Engineer: The target is 50S ribosomal protein L29 from Acidobacteriota: MAFMGGSAYAMANSLTDGYILPSPVNLKRLTTEELRELQFEVEKLLRDLRGIIPDQADSLALQKRNQRLMRLQQALSVIASFASLRARGRA

The starting binder is an antibody Fv: VH: QVQLLESGGKLVKPGGSLRLSCAASGFTLSSSSMIWIRQAPGKGLEWISYIFPGVNAAIYADSLMGRFTISRDNAKNSLYLQMNSLRTEDTAVYYCARVESSPGSGYYHYEYIGHWGQGTLVTVSS VL: DIVMTQSPLSLPVTPGEPASISCRSSQSLVNKYGDAYLEWYLQKPGQSPQLLIYLASNRFSGVPDRFSGSGSGTDFTLKISRVEAEDAGVYYCMQDLRLQGTFGGGTKVEIK

Structure prediction before any mutation:
């Protein structure tokens, strides 16, 4: 198992909080099935996060949410691109 | 006020390619997540692809990976679906759809498929 | 993939009578806040689908109160307390737990 943090869930949370970056180096070690598992967990976290909007008067919470949204969207884009290349035999 | 109009559906031979268009009006397309959904004749609905607001990041149904590509052109306020290596199983009405948010109270807000186009028919047959 | 199974496939109903449609998911749709990512759509003949219910039990704006959704976890129900002629069409449940949605196979409601 190649997941950073020991599971797809743990790796997805580390991506959300910025402890690791989504990169081909970090993703190259994952199998096709592991990439699908990671994508699934990132999509769930992203879906949850988009559904929670802090009080508009709480600017710090809004800023943290926007940062996490940006990290998850970027991570998903990289993971999906890498999974697509792998499926076509290019990664 | 929000309108989505799909076009480009036609008869195509297996192995062929086709690009579908979705013209949006009443909102800025790049500000919303957008989805392609299809419905084979007499069959149910099938989610195909999702594109994020503001970026060209997208995801696809696992079974369709590599054959279809979603994109948008912000200047034309239009969404596209490029379909390659078409098969008879791809015969369907293709809908574009807009992800919308319900007004929330406090910390809870949700997203749903709020507006659908009329669809465009793609027929893949010899 | 999350598989969504609907029953019945076809539901003929006499106007004014109740109707009930079942939807089951292959895994729990409940998020960490206790809400279920389950939606109900109606596709009337010749029309695009329209949203009826979100988060398993909340009616979308403009949906009559004769429609109600219930359930949690993996088992969900859509009820129509008194079916009207305009309710004819195909009803779909959809999971929205991840960005990739999955629809049920549909339930065709026919007015007798």
């Amino acid at each position: 198992m190649a997941f950073m943090g020991g599971s797809a869930y743990a790796m997805a949370n580390s991506l959300t909080d910025g402890y690791i970056l989504p990169s081909p180096v970090n993703l190259k070690r994952l199998t096709t099935e592991e990439l699908r598992e990671l994508q699934f967990e990132v999509e769930k976290l992203l879906r949850d996060l988009r559904g929670i909007i802090p009080d508009q008067a709480d600017s710090l919470a809004l800023q943290k949410r926007n940062q996490r949204l940006m990290r998850l969207q970027q991570a998903l884009s990289v993971i999906a691109s890498f999974a697509s290349l792998r499926a076509r035999g290019r990664a | 006020q929000v309108q989505l109009l799909e076009s480009g559906g036609k008869l195509v031979k297996p192995g062929g390619s086709l690009r579908l268009s979705c013209a949006a009006s009443g909102f800025t397309l790049s500000s919303s997540s957008m989805i392609w959904i299809r419905q084979a004749p007499g069959k149910g609905l099938e989610w195909i692809s999702y594109i994020f607001p503001g970026v060209n990041a997208a995801i696809y149904a696992d079974s369709l990976m590599g054959r279809f590509t979603i994109s948008r052109d912000n200047a034309k306020n239009s969404l596209y679906l490029q379909m390659n290596s078409l098969r008879t199983e791809d015969t369907a009405v293709y809908y574009c759809a807009r992800v919308e948010s319900s007004p929330g109270s406090g910390y809870y807000h949700y997203e749903y498929i709020g507006h659908w186009g009329q669809g465009t028919l793609v027929t893949v047959s010899s | 993939d999350i598989v969504m199974t609907q029953s019945p496939l076809s539901l003929p109903v006499t106007p004014g009578e109740p109707a009930s449609i079942s939807c089951r998911s292959s895994q729990s749709l409940v998020n960490k806040y206790g809400d279920a990512y389950l939606e109900w759509y109606l596709q009337k003949p010749g029309q695009s689908p329209q949203l009826l219910i979100y988060l398993a039990s909340n009616r979308f704006s403009g949906v009559p109160d004769r429609f109600s959704g219930s359930g949690s976890g993996t088992d969900f129900t859509l009820k129509i307390s008194r079916v009207e002629a305009e309710d004819a069409g195909v009803y779909y449940c959809m999971q929205d737990l991840r960005l990739q949605g999955t629809f049920g196979g549909g339930t065709k409601v026919e007015i007798k």

Where does it sit?

Analyst: On a mostly helical surface with an adjoining loop, where charged and hydrophobic side chains mix. HC and LC mark the antibody's heavy and light chains, each numbered sequentially. Every structure and binding effect here is computed rather than measured.

Engineer: Tell me what LC R98Q does to affinity.

Analyst: It lowers predicted affinity sharply. LC R98, in CDR-L3, lies against target F40 and forms a salt bridge with target E43. Glutamine lacks that charge, which may be the cause, but the mutant cannot be placed reliably.

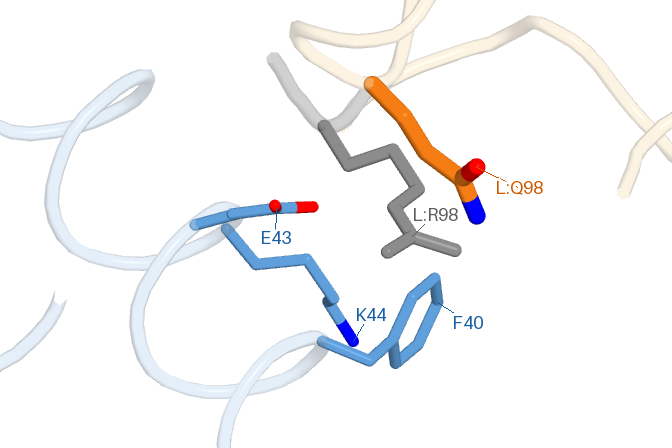
LC R98Q, with the old side chain gray, the new one orange, and target F40, E43 and K44 blue. Here and below, any dashes link polar atoms that lie close in one sampled model; the discussion ignores those that don't recur across predictions.

Engineer: I'm deciding whether to order HC G106L. Does it bind better or worse than the parent sequence?

Analyst: Worse; predicted binding drops. This CDR-H3 glycine only grazes target I53. The loop may need its flexibility or small size, though there is no dependable mutant structure to show it.

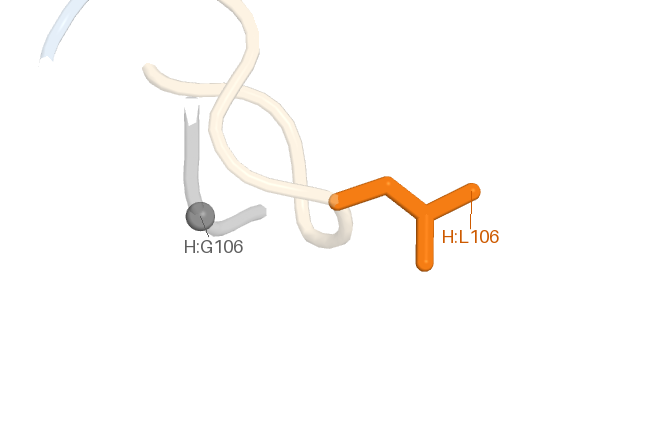
HC G106L laid onto the parent's pose, with no target residue near enough to draw.

Engineer: Would HC I59M bind less well than the parent sequence?

Analyst: No, it is predicted to bind better, and it becomes the parent sequence. In CDR-H2, isoleucine rests against target L76, while methionine also reaches target A80. The longer, flexible side chain may fit this hydrophobic patch better, despite lost LC contacts with target F40, K44 and D48.

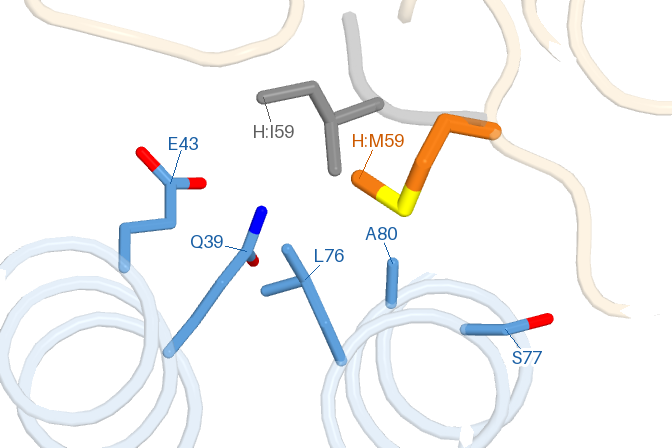
HC I59M beside target L76, S77 and A80.

Engineer: Is the HC G54Y mutant predicted to be the better binder?

Analyst: No, predicted comparable, so the parent sequence stays. Neither glycine nor tyrosine at this CDR-H2 position makes lasting contact with the target.

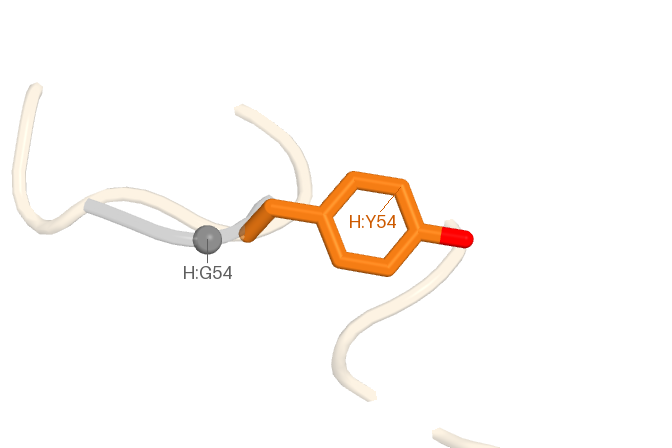
HC G54Y, with no target residue close enough to show.

Engineer: What would you expect from LC L99I?

Analyst: Expect stronger binding, probably, and the change is carried forward. This CDR-L3 leucine only brushes target E43, L46 and L76 in the parent. Isoleucine settles against E43 and hydrogen-bonds to it through the backbone, perhaps because branching nearer the backbone steadies the loop. HC M65 also gains contact with target S81, while HC M59 loses target A80.

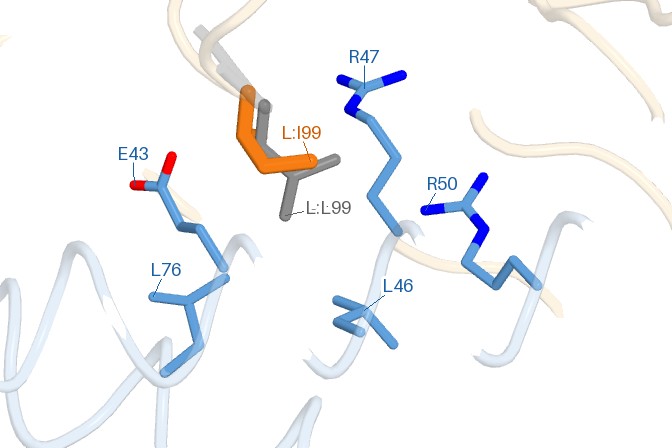
LC L99I among target E43, L46, R47, R50 and L76.

Engineer: Does HC S33R with LC N31S compromise recognition?

Analyst: Yes, predicted recognition suffers badly. HC S33, in CDR-H1, hydrogen-bonds to target R50, while LC N31, in CDR-L1, has no stable contact. An arginine facing R50 could be repelled, but the mutant's placement is uncertain and this pair cannot separate the changes.

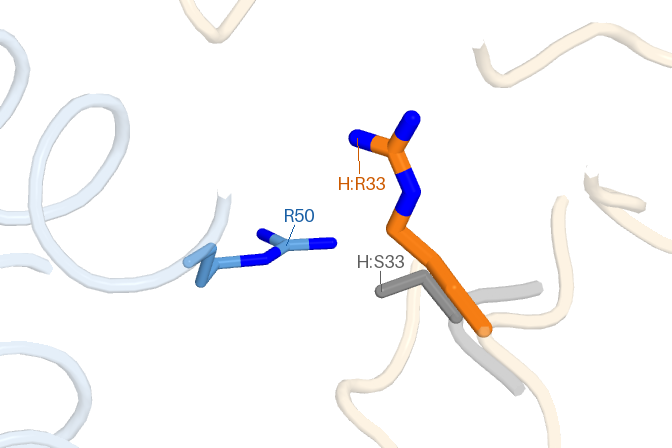
HC S33R laid onto the parent's pose near target R50.

Engineer: Tell me what HC G54Y does to affinity now that the parent sequence carries LC I99.

Analyst: It leaves predicted affinity about unchanged and is not kept. Position 54 still doesn't engage the target with either residue.

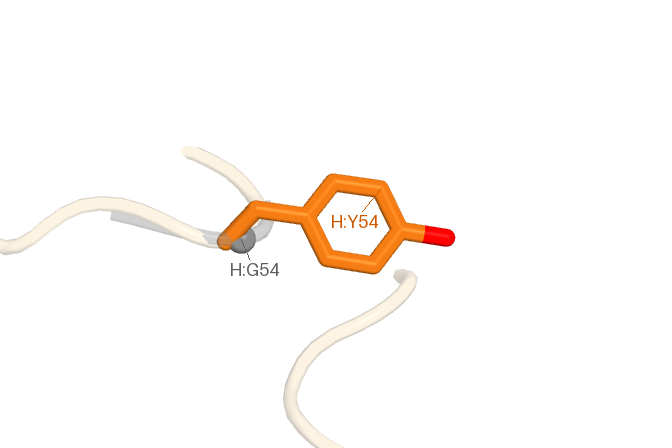
HC G54Y, with no target residue in drawing range.

Engineer: I'm considering ordering HC S33R with HC H109R. Better or worse?

Analyst: Much worse, by prediction. HC H109, in CDR-H3, lies against target G51 and I53 and shares a backbone-to-backbone hydrogen bond with G51. HC S33 bonds to target R50. Extra positive charge near R50 is a plausible problem, but no trustworthy pose emerges, and either change could contribute.

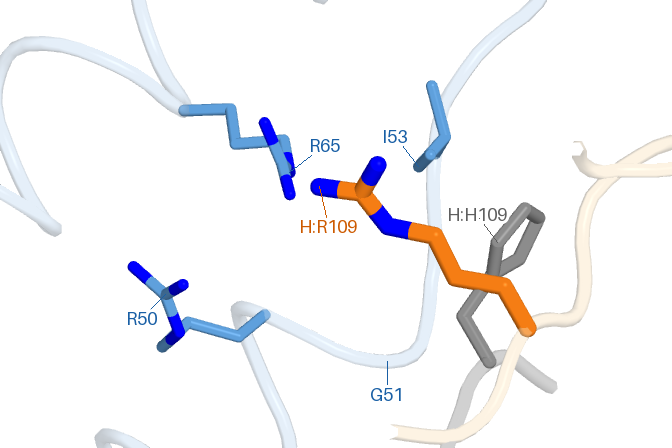
HC H109R with target R50, G51, I53 and R65.

Engineer: Would HC Y108I with HC E111D bind less well?

Analyst: No, about as well in the prediction, so the parent sequence stands. Both lie in CDR-H3. Isoleucine gives up the tyrosine's contact with target G51, while the shorter aspartate preserves the salt bridge to target R50. HC S101 replaces HC S33 in hydrogen-bonding to R50, and HC H109 loses its backbone bond to G51. Keeping the charge may be what makes this tolerable.

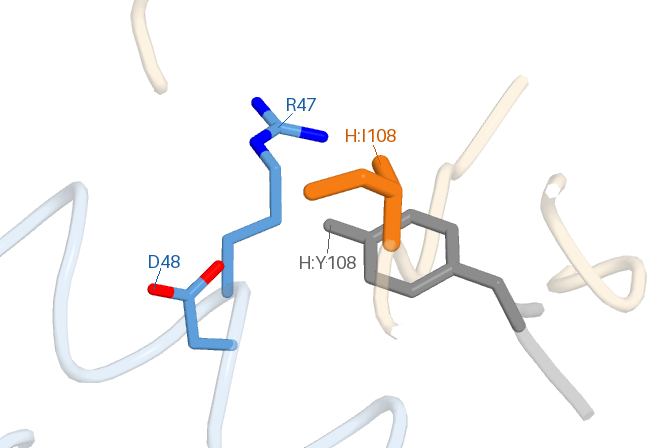
HC Y108I near target R47 and D48, with the parent laid onto the new pose.

Engineer: Is LC K32S predicted to be the better binder?

Analyst: No, predicted worse. This CDR-L1 lysine forms a salt bridge with target D48, which the short, neutral serine hardly reaches. Other contacts rearrange, including a new salt bridge from LC D96 to target R47, but apparently do not compensate.

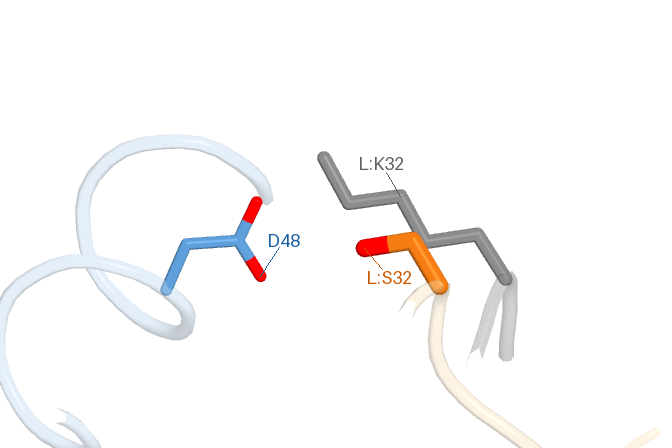
LC K32S beside target D48.

Engineer: What would you expect from LC R98Q on the current parent sequence?

Analyst: Expect much weaker binding, likely. The arginine's packing with target F40 and salt bridge to target E43 give way to glancing contact with target E43 and R47. HC D62 also loses its salt bridge to target R36, suggesting the disturbance spreads.

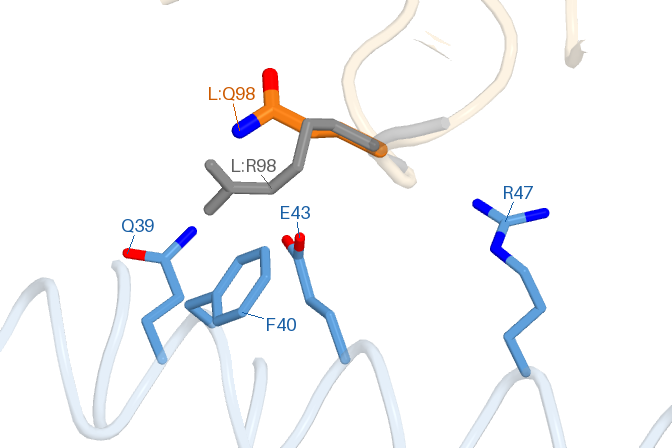
LC R98Q with target Q39, F40, E43 and R47.

Engineer: Does LC Y37M with LC D96A compromise recognition?

Analyst: Yes, severely, as modelled. LC Y37, in CDR-L1, rests against target R47, which methionine scarcely meets. In CDR-L3, alanine retains the aspartate's backbone hydrogen bond to R47 but removes a negative charge. Losing the ring, the charge or both could explain it.

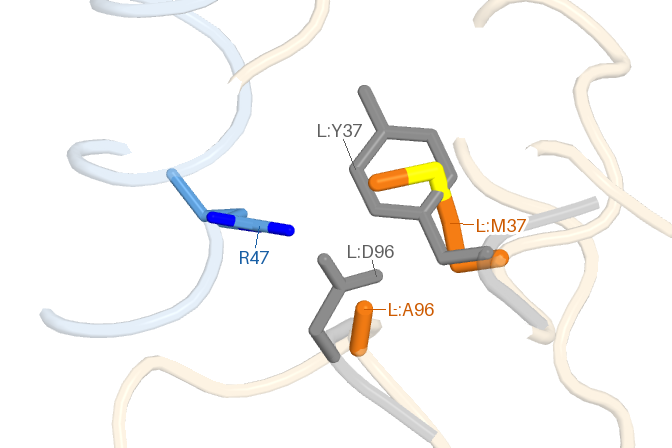
LC D96A and LC Y37M around target R47, with the parent laid onto the new pose.

Engineer: Tell me what HC Y108F does to affinity.

Analyst: It lowers computed affinity greatly. The tyrosine sits against target G51, but the antibody shifts and phenylalanine meets target T32, A83 and A87 instead. Hydrogen bonds to target R47, R50 and S84 disappear. The contacts don't explain why removing a hydroxyl does so much, especially as isoleucine is tolerated here alongside HC E111D.

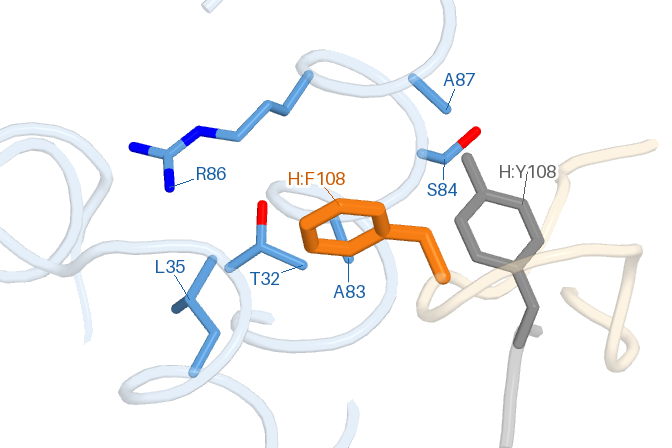
HC Y108F near target T32, A83 and A87, with the parent laid onto the new pose.

Engineer: If I order HC P53E with HC G54Y, does it bind better or worse?

Analyst: Better; predicted binding improves, and both changes enter the parent sequence. In CDR-H2, proline only skims target Q73, whereas glutamate forms a salt bridge with target R50. HC V55 and HC A57 gain packing against target Q73 and Q74, respectively. The tyrosine still has no lasting contact and is neutral alone, so glutamate is the likelier source, though the pair could cooperate.

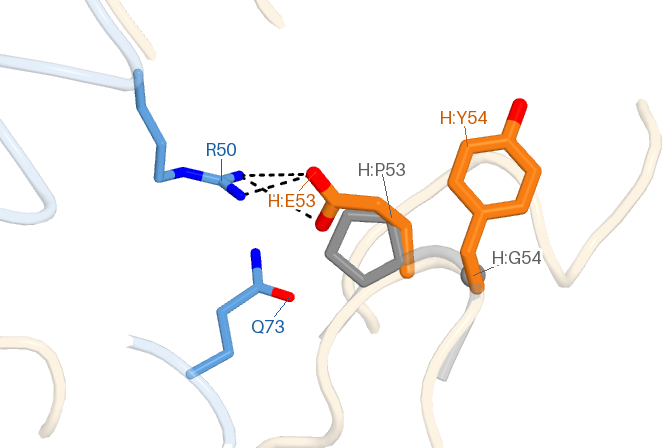
HC P53E and HC G54Y with target R50 and Q73.

Engineer: Would HC E53S with HC M59I bind less well?

Analyst: Yes, far less well, by prediction. Serine forfeits the bridge to target R50, and HC V55 and HC A57 lose their packing with target Q73. Isoleucine still contacts target L76, though it undoes an earlier favorable change. Both may contribute.

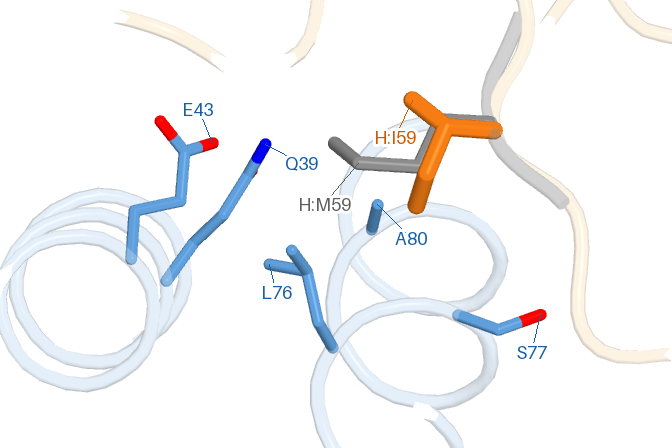
HC M59I beside target L76, S77 and A80.

Engineer: Is HC S33R with LC R98H predicted to be the better binder?

Analyst: No, predicted far worse, with no reliable binding pose. The changes put arginine where serine lightly touches target R50, and replace the arginine that engages target F40 and E43 with a shorter, mostly neutral histidine. Either could upset the charge pairing.

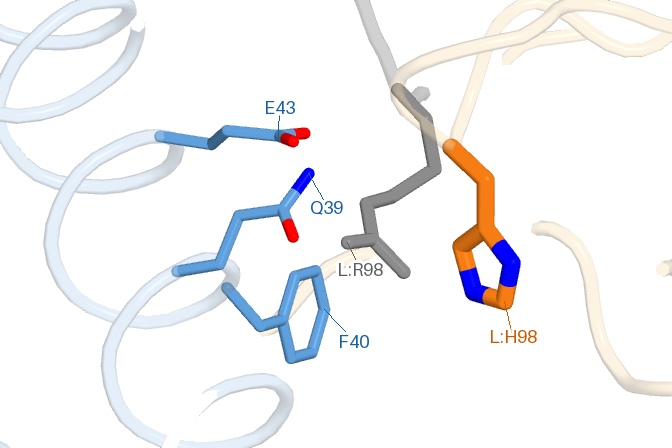
LC R98H laid onto the parent's pose near target Q39, F40 and E43.

Engineer: What would you expect from LC R98Y?

Analyst: Expect much weaker binding, likely. Tyrosine keeps the packing against target F40 and E43 but cannot form the salt bridge. Some other packing changes too, including HC F52 leaving target L76. Together with the glutamine mutants, this suggests that bulk cannot substitute for the positive charge.

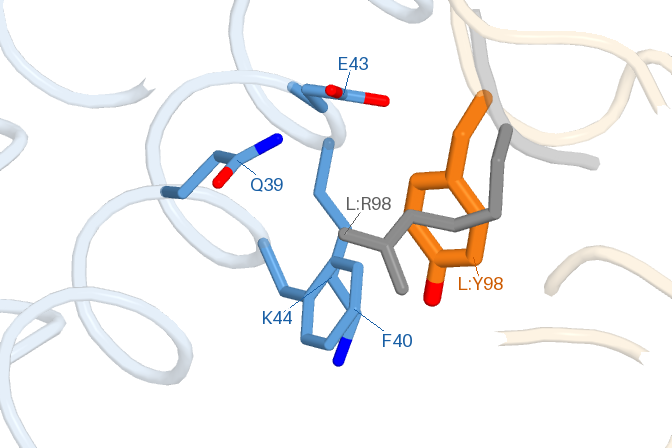
LC R98Y with target Q39, F40, E43 and K44.

Engineer: Does HC S33R alone compromise recognition?

Analyst: Yes, predicted recognition is heavily compromised. Where serine just brushes target R50, arginine brings a like charge close, and HC F52 loses contact with target L76. Repulsion is a reasonable inference and fits every mutant carrying this change.

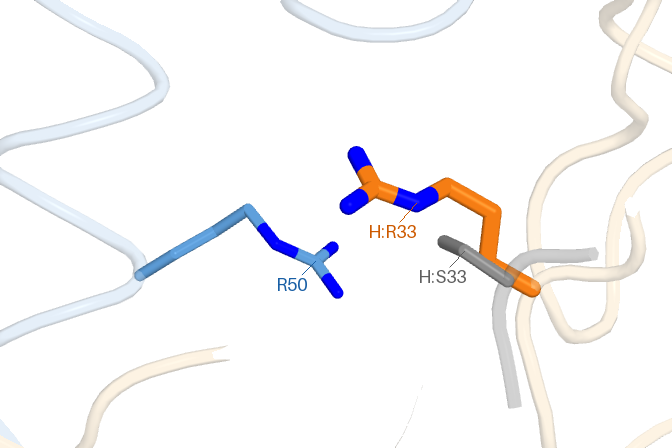
HC S33R beside target R50.

Engineer: Which design comes out best overall?

Analyst: The one with HC P53E, HC G54Y, HC I59M and LC L99I. It is predicted to bind far better than the start, with a confidently modelled interface: VH: QVQLLESGGKLVKPGGSLRLSCAASGFTLSSSSMIWIRQAPGKGLEWISYIFEYVNAAMYADSLMGRFTISRDNAKNSLYLQMNSLRTEDTAVYYCARVESSPGSGYYHYEYIGHWGQGTLVTVSS VL: DIVMTQSPLSLPVTPGEPASISCRSSQSLVNKYGDAYLEWYLQKPGQSPQLLIYLASNRFSGVPDRFSGSGSGTDFTLKISRVEAEDAGVYYCMQDLRIQGTFGGGTKVEIK

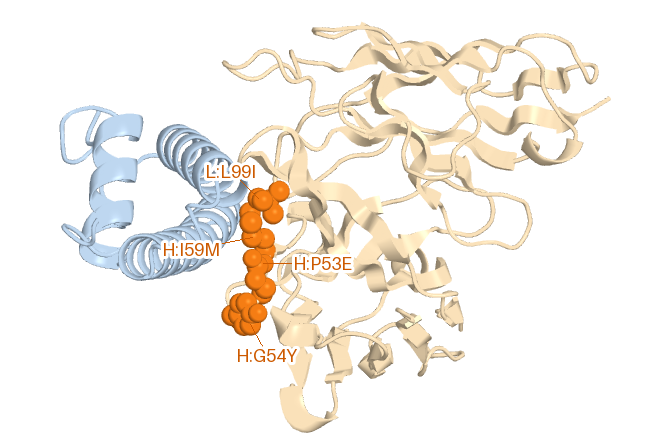
The whole final complex, with the target pale blue, the binder pale orange and the changed side chains as orange spheres.

Engineer: What does this target want from a binder?

Analyst: The predictions favor opposite charges facing its charged side chains: LC R98 at target E43, LC K32 at target D48, HC D62 at target R36, and acids at HC 53 and HC 111 around target R50.

They also favor hydrophobic packing from CDR-H2, with HC F52 against target L46, Q73 and L76, and methionine at HC 59 against L76. LC I99 adds packing and a backbone bond at target E43. The ring of LC Y37 and the backbones of LC D96 and LC L97 hold target R47, while HC Y108 and HC H109 cover the target's G51 to I53 stretch.

They disfavor arginine at HC 33, removing the positive charge at LC 98 or LC 32, and the paired changes LC Y37M and LC D96A. HC G106L and HC Y108F also fare poorly, so neither a faint contact nor a conservative change guarantees tolerance.